# Antibody mutants against a molybdopterin synthase sulfur carrier subunit

The target is the molybdopterin synthase sulfur carrier subunit from unclassified Candidatus Eisenbacteria.

Target sequence: MRITVLFFAQARERAGRPSLALELPDGSRVADARAAIARRYPALEALWPHLALAVDGVLVSGDATLHTDAELALLPPVSGG

Starting antibody Fv, numbered sequentially along each chain: VH: QVQLVQSGAEVKKPGSSVKVSCKASGGDFSDNFLHWVRQAPGQGLEWIGRILPMVGRTNYNQKFKGRATITADKSTSTAYMELSSLRSEDTAVYYCARQDVFKTGSLAYWGQGTLVTVSS VL: QIQLTQSPSSLSASVGDRVTITCSASSSVDYMYWYQQKPGKAPKAWIYYTSNLESGVPSRFSGSGSGTDYTLTISSLQPEDFATYYCQQAHLRGATFGGGTKVEIK

All structures and binding effects here are predicted by computer, not measured in a laboratory.

## Around target Arg12 and Glu71

Q: In the starting design, the first incumbent, heavy Asp31 touches target Phe8 and forms a salt bridge with Arg12, while light Tyr31 rests on target Val58. Is binding preserved in heavy Asp31Lys + light Tyr31Ser?

A: No, predicted binding is reduced, so the incumbent stays. No reliable pose emerges. Lysine may repel target Arg12 and serine may leave Val58 uncovered, but the effects cannot be separated.

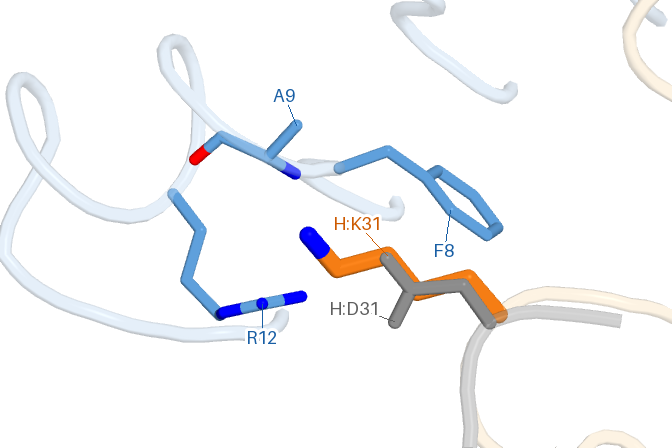
Heavy Asp31Lys laid onto the earlier pose, with the old side chain gray, the new orange, and target Phe8, Ala9 and Arg12 blue. Only one of the repeated predictions is pictured each time, with dashes for its possible hydrogen bonds; the description keeps to bonds found in a majority of the models.

Q: Light Tyr49 lies against target Leu59, and heavy Asp31 pairs with target Arg12. Is heavy Asp31Leu + light Tyr49Asn deleterious to binding?

A: Yes, it is predicted to be deleterious, and its placement is uncertain. Losing the salt bridge, the aromatic packing or both could be responsible.

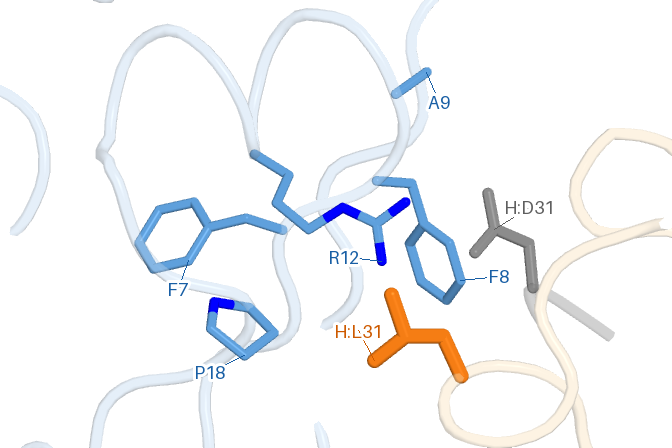
Heavy Asp31Leu near target Phe8, Ala9 and Arg12.

Q: Heavy Arg50 forms a salt bridge with target Glu71, and light Leu92 contacts target Asp56 and His67. Claim: heavy Arg50Ser + light Leu92Val binds better than the incumbent. Agree or disagree?

A: Disagree; it is expected to bind worse. Its contacts cannot be assigned, but serine cannot replace arginine's charge, and valine may carry its own cost.

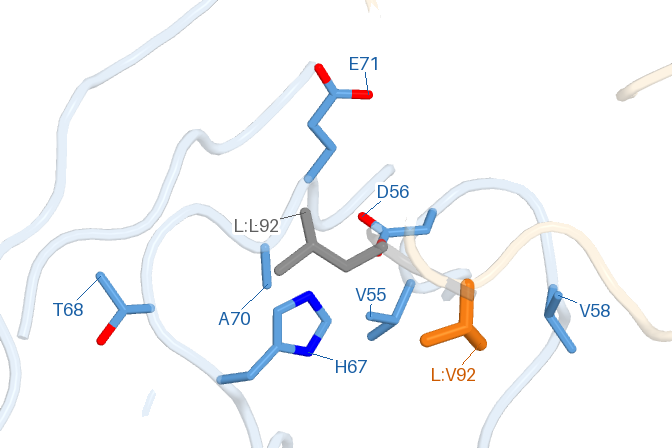
Light Leu92Val near target Asp56, His67 and Glu71.

Q: Heavy Met54 reaches target Phe8, Arg12 and Pro18. Is binding preserved in the heavy Met54Val mutant?

A: No, computed binding drops. The pose is unsettled, though short, branched valine probably cannot span the surface that flexible methionine covers.

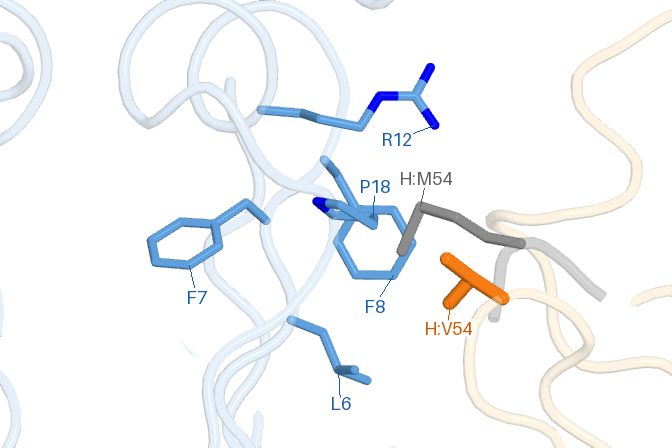
Heavy Met54Val beside target Phe8, Arg12 and Pro18.

## Target Leu59 and the surroundings of Phe8

Q: Heavy Gly105 only grazes target Gly57, as light Ala90 does target Val58. Is heavy Gly105Leu + light Ala90Phe deleterious?

A: No; it is predicted to be advantageous and becomes the incumbent. Heavy Leu105 meets target Leu59, while light Phe90 still makes little contact. Elsewhere, heavy Val101 gains target Phe8, heavy Phe102 trades target Leu75 for Ala9, and light Asp30 gains target Val58. Added hydrophobic packing plausibly helps, though neither replacement is tested alone.

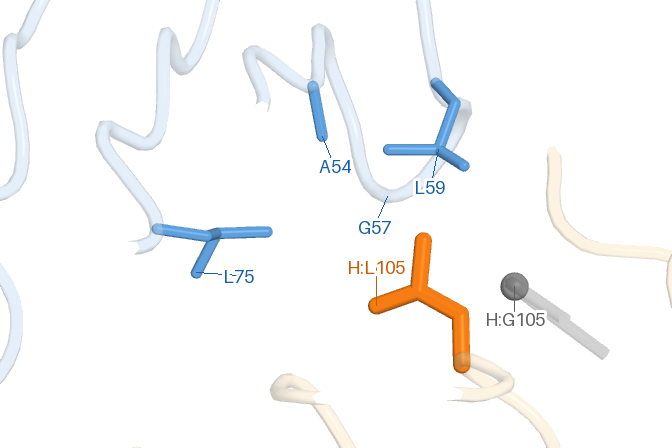
Heavy Gly105Leu near target Gly57, Leu59 and Leu75.

Q: Heavy Leu52 covers target Leu6 and Phe8, and heavy Met54 spans target Phe8, Arg12 and Pro18. Claim: heavy Leu52Met + heavy Met54Leu is the better binder. Agree or disagree?

A: Disagree; modelled binding is far worse, with no dependable structure. The swap keeps the overall hydrophobicity, which suggests that side-chain shape matters here.

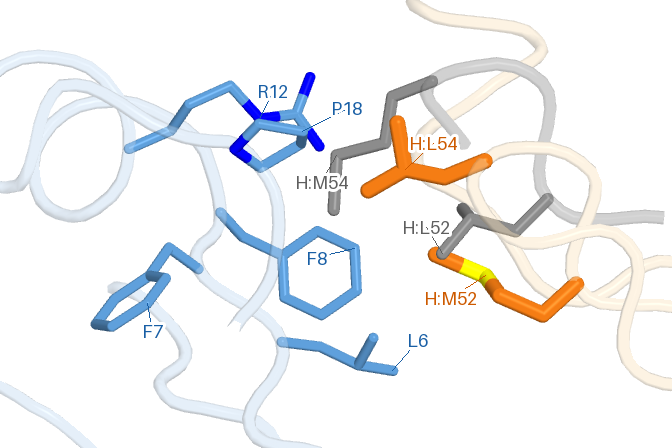
Heavy Leu52Met + heavy Met54Leu near target Leu6, Phe8, Arg12 and Pro18.

Q: Heavy Asp31 now hydrogen-bonds to the backbone of target Ala9, besides contacting Phe8 and pairing with Arg12. Does heavy Asp31Ser preserve binding?

A: No, predicted binding is greatly reduced, and the pose is unclear. Serine stays small and polar, so this lone replacement points to a need for the carboxylate, which lysine and leucine also lack.

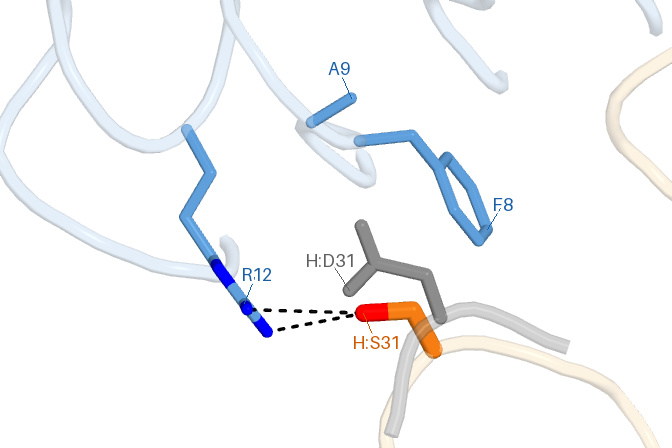
Heavy Asp31Ser beside target Phe8, Ala9 and Arg12.

Q: Heavy Val101 sits against target Phe8 and Leu75. Is heavy Val101Glu deleterious?

A: Yes, severely so in the prediction, which gives no trustworthy pose. Burying a charge against two hydrophobic side chains likely strips away its water without supplying a partner.

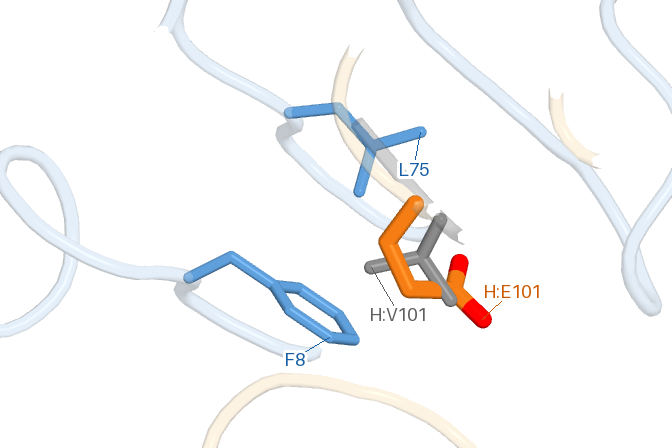
Heavy Val101Glu beside target Phe8 and Leu75.

Q: Heavy Asp28 brushes target Arg12, and heavy Phe33 skims target Leu6, Phe8 and Glu71. Claim: heavy Asp28Lys + heavy Phe33Leu beats the incumbent. Agree or disagree?

A: Disagree; it is computed to bind far worse and cannot be placed reliably. Such faint contacts hardly explain the loss, although lysine near target Arg12 could be repulsive.

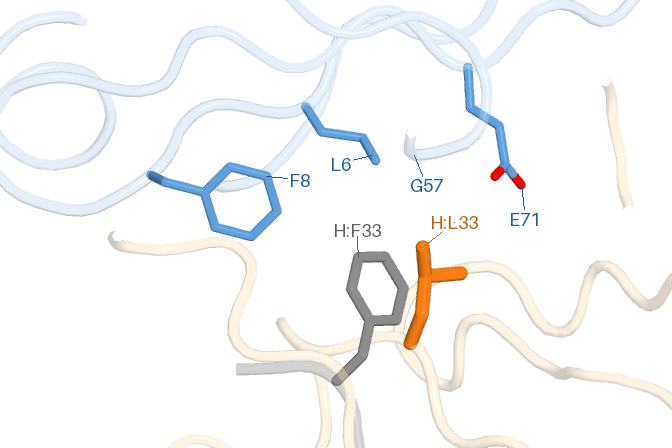
Heavy Phe33Leu near target Leu6, Phe8 and Glu71.

## From target Asp56 to Glu71

Q: Light Asp30 leans on target Val58. Is binding preserved in light Asp30Lys?

A: Preserved and improved, by prediction, making this mutant the incumbent. Lysine keeps that contact and hydrogen-bonds to the backbone of target Leu59, while heavy Arg57 regains packing against target Glu71. Lysine's reach and ability to donate hydrogen bonds probably account for the gain.

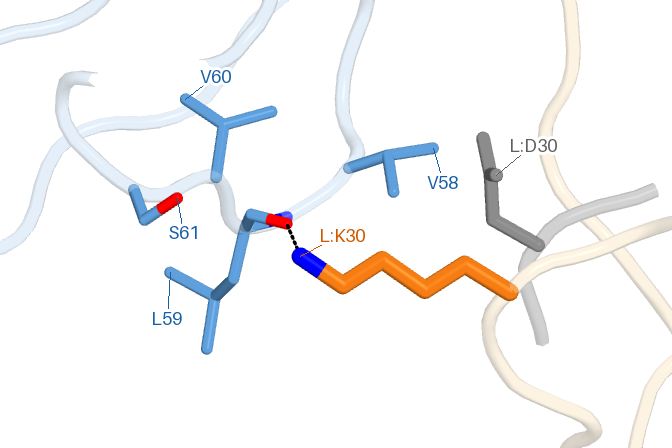
Light Asp30Lys beside target Val58, Leu59 and Val60.

Q: Light Arg93 contacts target Asp56 and Glu71, forming a salt bridge with Asp56 and a hydrogen bond to the Asp69 backbone. Is light Arg93Trp deleterious?

A: Yes, the predicted loss is large. Tryptophan contacts only target Asp69, and packing gained elsewhere does not compensate. This acidic patch appears to need a positive partner more than bulk.

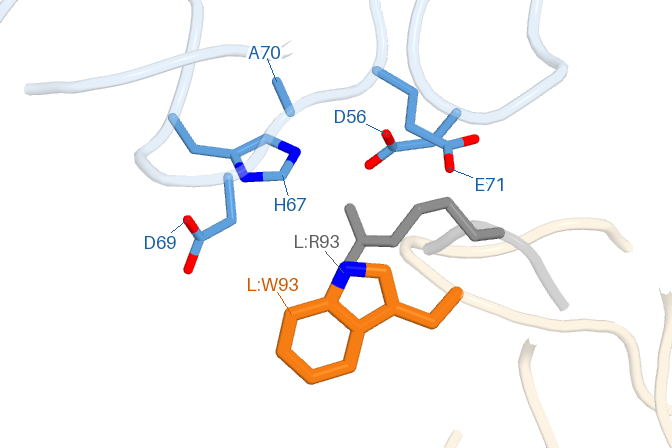
Light Arg93Trp near target Asp56, Asp69 and Glu71.

Q: Heavy Val55 touches target Pro18, while heavy Arg57 touches target Thr4 and pairs with Glu71. Claim: heavy Val55Met + heavy Arg57Tyr improves binding. Agree or disagree?

A: Disagree; expected binding is far worse, and the geometry is unresolved. Tyrosine cannot keep the salt bridge and methionine may crowd target Pro18, so either could contribute.

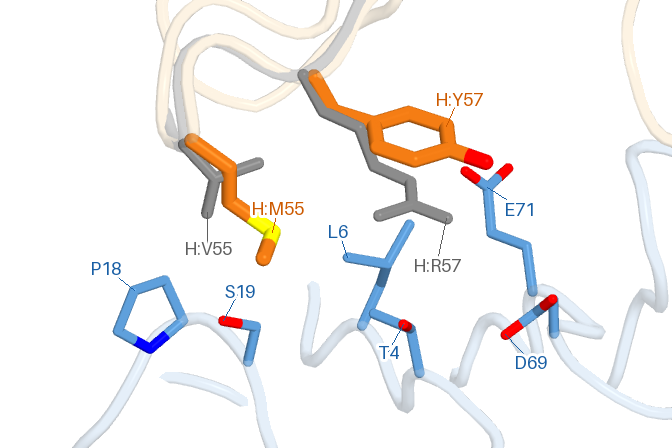
Heavy Val55Met + heavy Arg57Tyr laid onto the earlier pose, near target Thr4, Pro18 and Glu71.

## The first heavy-chain loop

Q: Heavy Phe33 now rests against target Phe8. Does binding survive heavy Phe33Met?

A: It is predicted to improve, and the replacement is kept. Methionine only grazes target Phe8, but heavy Asp28 gains a salt bridge with target Arg12, and heavy Asp31 settles against target Phe8 and Ala9. Heavy Met54, Val55 and Arg57 lose some packing. A flexible side chain may let the loop seat better.

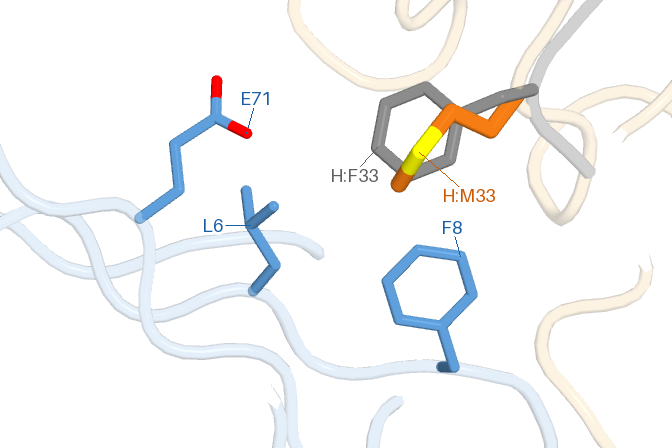
Heavy Phe33Met near target Leu6, Phe8 and Glu71.

Q: Heavy Ser30 scarcely reaches target Arg12, whereas heavy Asp31 engages target Phe8, Ala9 and Arg12. Is heavy Ser30Tyr + heavy Asp31Leu deleterious?

A: Yes, computed binding falls steeply, leaving no credible pose. Tyrosine's share is unknown, but the result fits the other mutants that remove this aspartate.

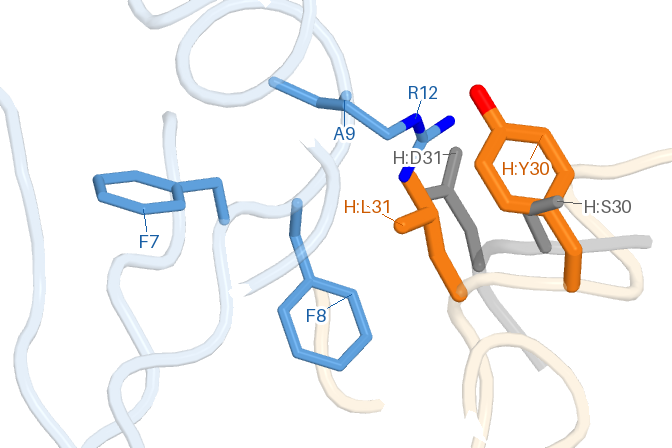
Heavy Ser30Tyr + heavy Asp31Leu laid onto the earlier pose, near target Phe8, Ala9 and Arg12.

## The third light-chain loop and heavy position 52

Q: Light Leu92 now only skims target Asp56 and His67. Claim: light Leu92Val binds better than the incumbent. Agree or disagree?

A: Disagree; it is predicted to bind far worse. Valine skims the same residues, while light Tyr31 loses target Leu59 and light Arg93 gains a salt bridge with target Glu71. These contacts do not explain so large a loss; branching next to the backbone might distort the loop.

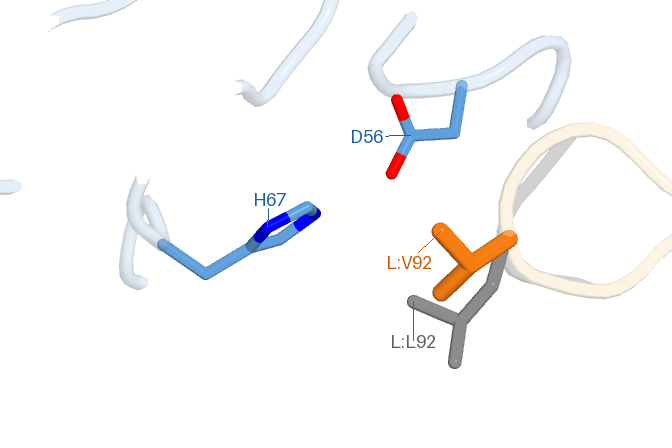
Light Leu92Val beside target Asp56 and His67.

Q: Heavy Leu52 lies on target Leu6 and Phe8, and light Leu92 remains at the edge of target Asp56 and His67. Is binding preserved in heavy Leu52Val + light Leu92Arg?

A: Preserved and improved in the model, so both replacements join the incumbent. Light Arg92 lies against target His67. Heavy Val52 makes little contact, but heavy Met33 gains target Phe8, and heavy Met54 gains target Phe7 and Arg12. Valine may make room for its neighbors, though neither replacement is isolated.

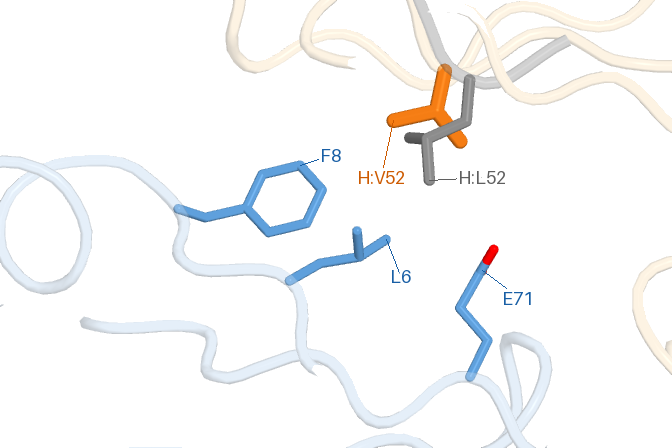
Heavy Leu52Val near target Leu6, Phe8 and Glu71.

Q: Light Arg92 contacts target His67. Is light Arg92Ser deleterious?

A: No, it is predicted to be neutral, and the incumbent stays. Serine gives up target His67 and just brushes Asp56, suggesting that arginine's charge and packing add little here.

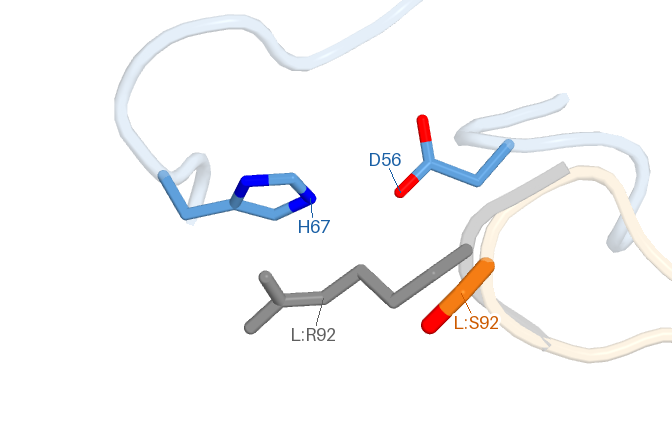
Light Arg92Ser beside target Asp56 and His67.

Q: Light Phe90 grazes target Gly57 and Val58, and light Arg92 rests on target His67. Claim: light Phe90Ser + light Arg92Gln is the better binder. Agree or disagree?

A: Disagree; modelled binding is about equal, so neither replacement is kept. Serine grazes the same residues, glutamine brushes target Asp56, and heavy Val52 gains target Leu6. Neither light-chain side chain seems to anchor the interface.

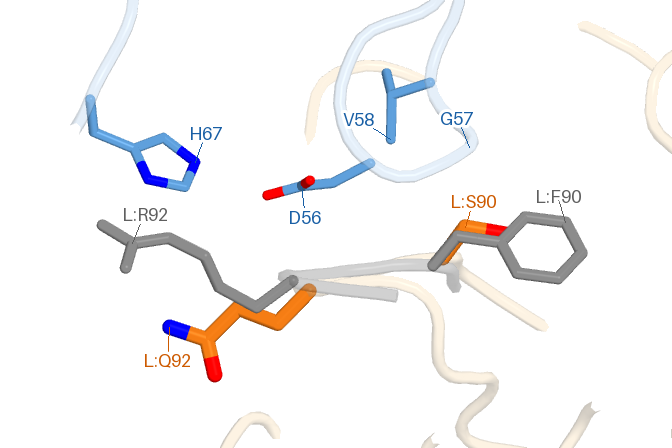
Light Phe90Ser + light Arg92Gln near target Asp56, Gly57, Val58 and His67.

## The whole interface

The best design carries heavy Phe33Met + Leu52Val + Gly105Leu and light Asp30Lys + Ala90Phe + Leu92Arg. It is predicted to bind far better than the start, with a confidently modelled interface.

Its sequence: VH: QVQLVQSGAEVKKPGSSVKVSCKASGGDFSDNMLHWVRQAPGQGLEWIGRIVPMVGRTNYNQKFKGRATITADKSTSTAYMELSSLRSEDTAVYYCARQDVFKTLSLAYWGQGTLVTVSS VL: QIQLTQSPSSLSASVGDRVTITCSASSSVKYMYWYQQKPGKAPKAWIYYTSNLESGVPSRFSGSGSGTDYTLTISSLQPEDFATYYCQQFHRRGATFGGGTKVEIK

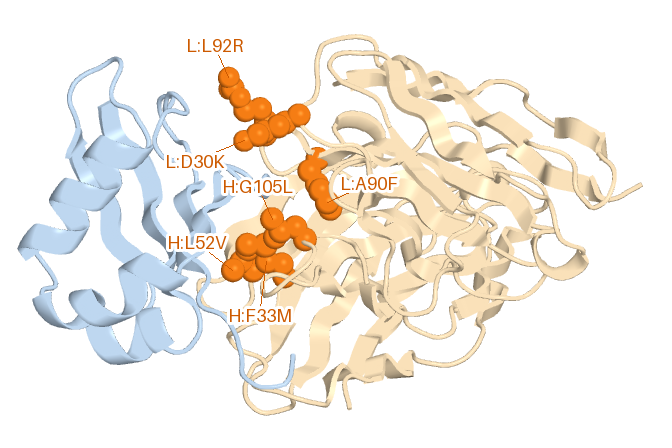
The final complex, with the target pale blue, the binder pale orange and side chains that differ from the start as orange spheres.

The predictions favor complementary charges around a hydrophobic center. Heavy Asp31, supported by Asp28, faces target Arg12, and light Arg93 faces target Asp56. Heavy Arg50 and Arg57 pair with target Glu71, though each is replaced only in a double mutant.

Around target Phe8, they favor flexible methionines at heavy 33 and 54 and a nonpolar residue at heavy 101. Target Val58 and Leu59 suit the long hydrogen-bond donor light Lys30, with packing from heavy Leu105 and light Tyr31 and Tyr49. Light 90 and 92 appear to tolerate smaller polar residues.

The predictions disfavor removing the salt bridges, placing an acid at heavy 101, using a branched side chain at heavy 54, and putting valine at light 92.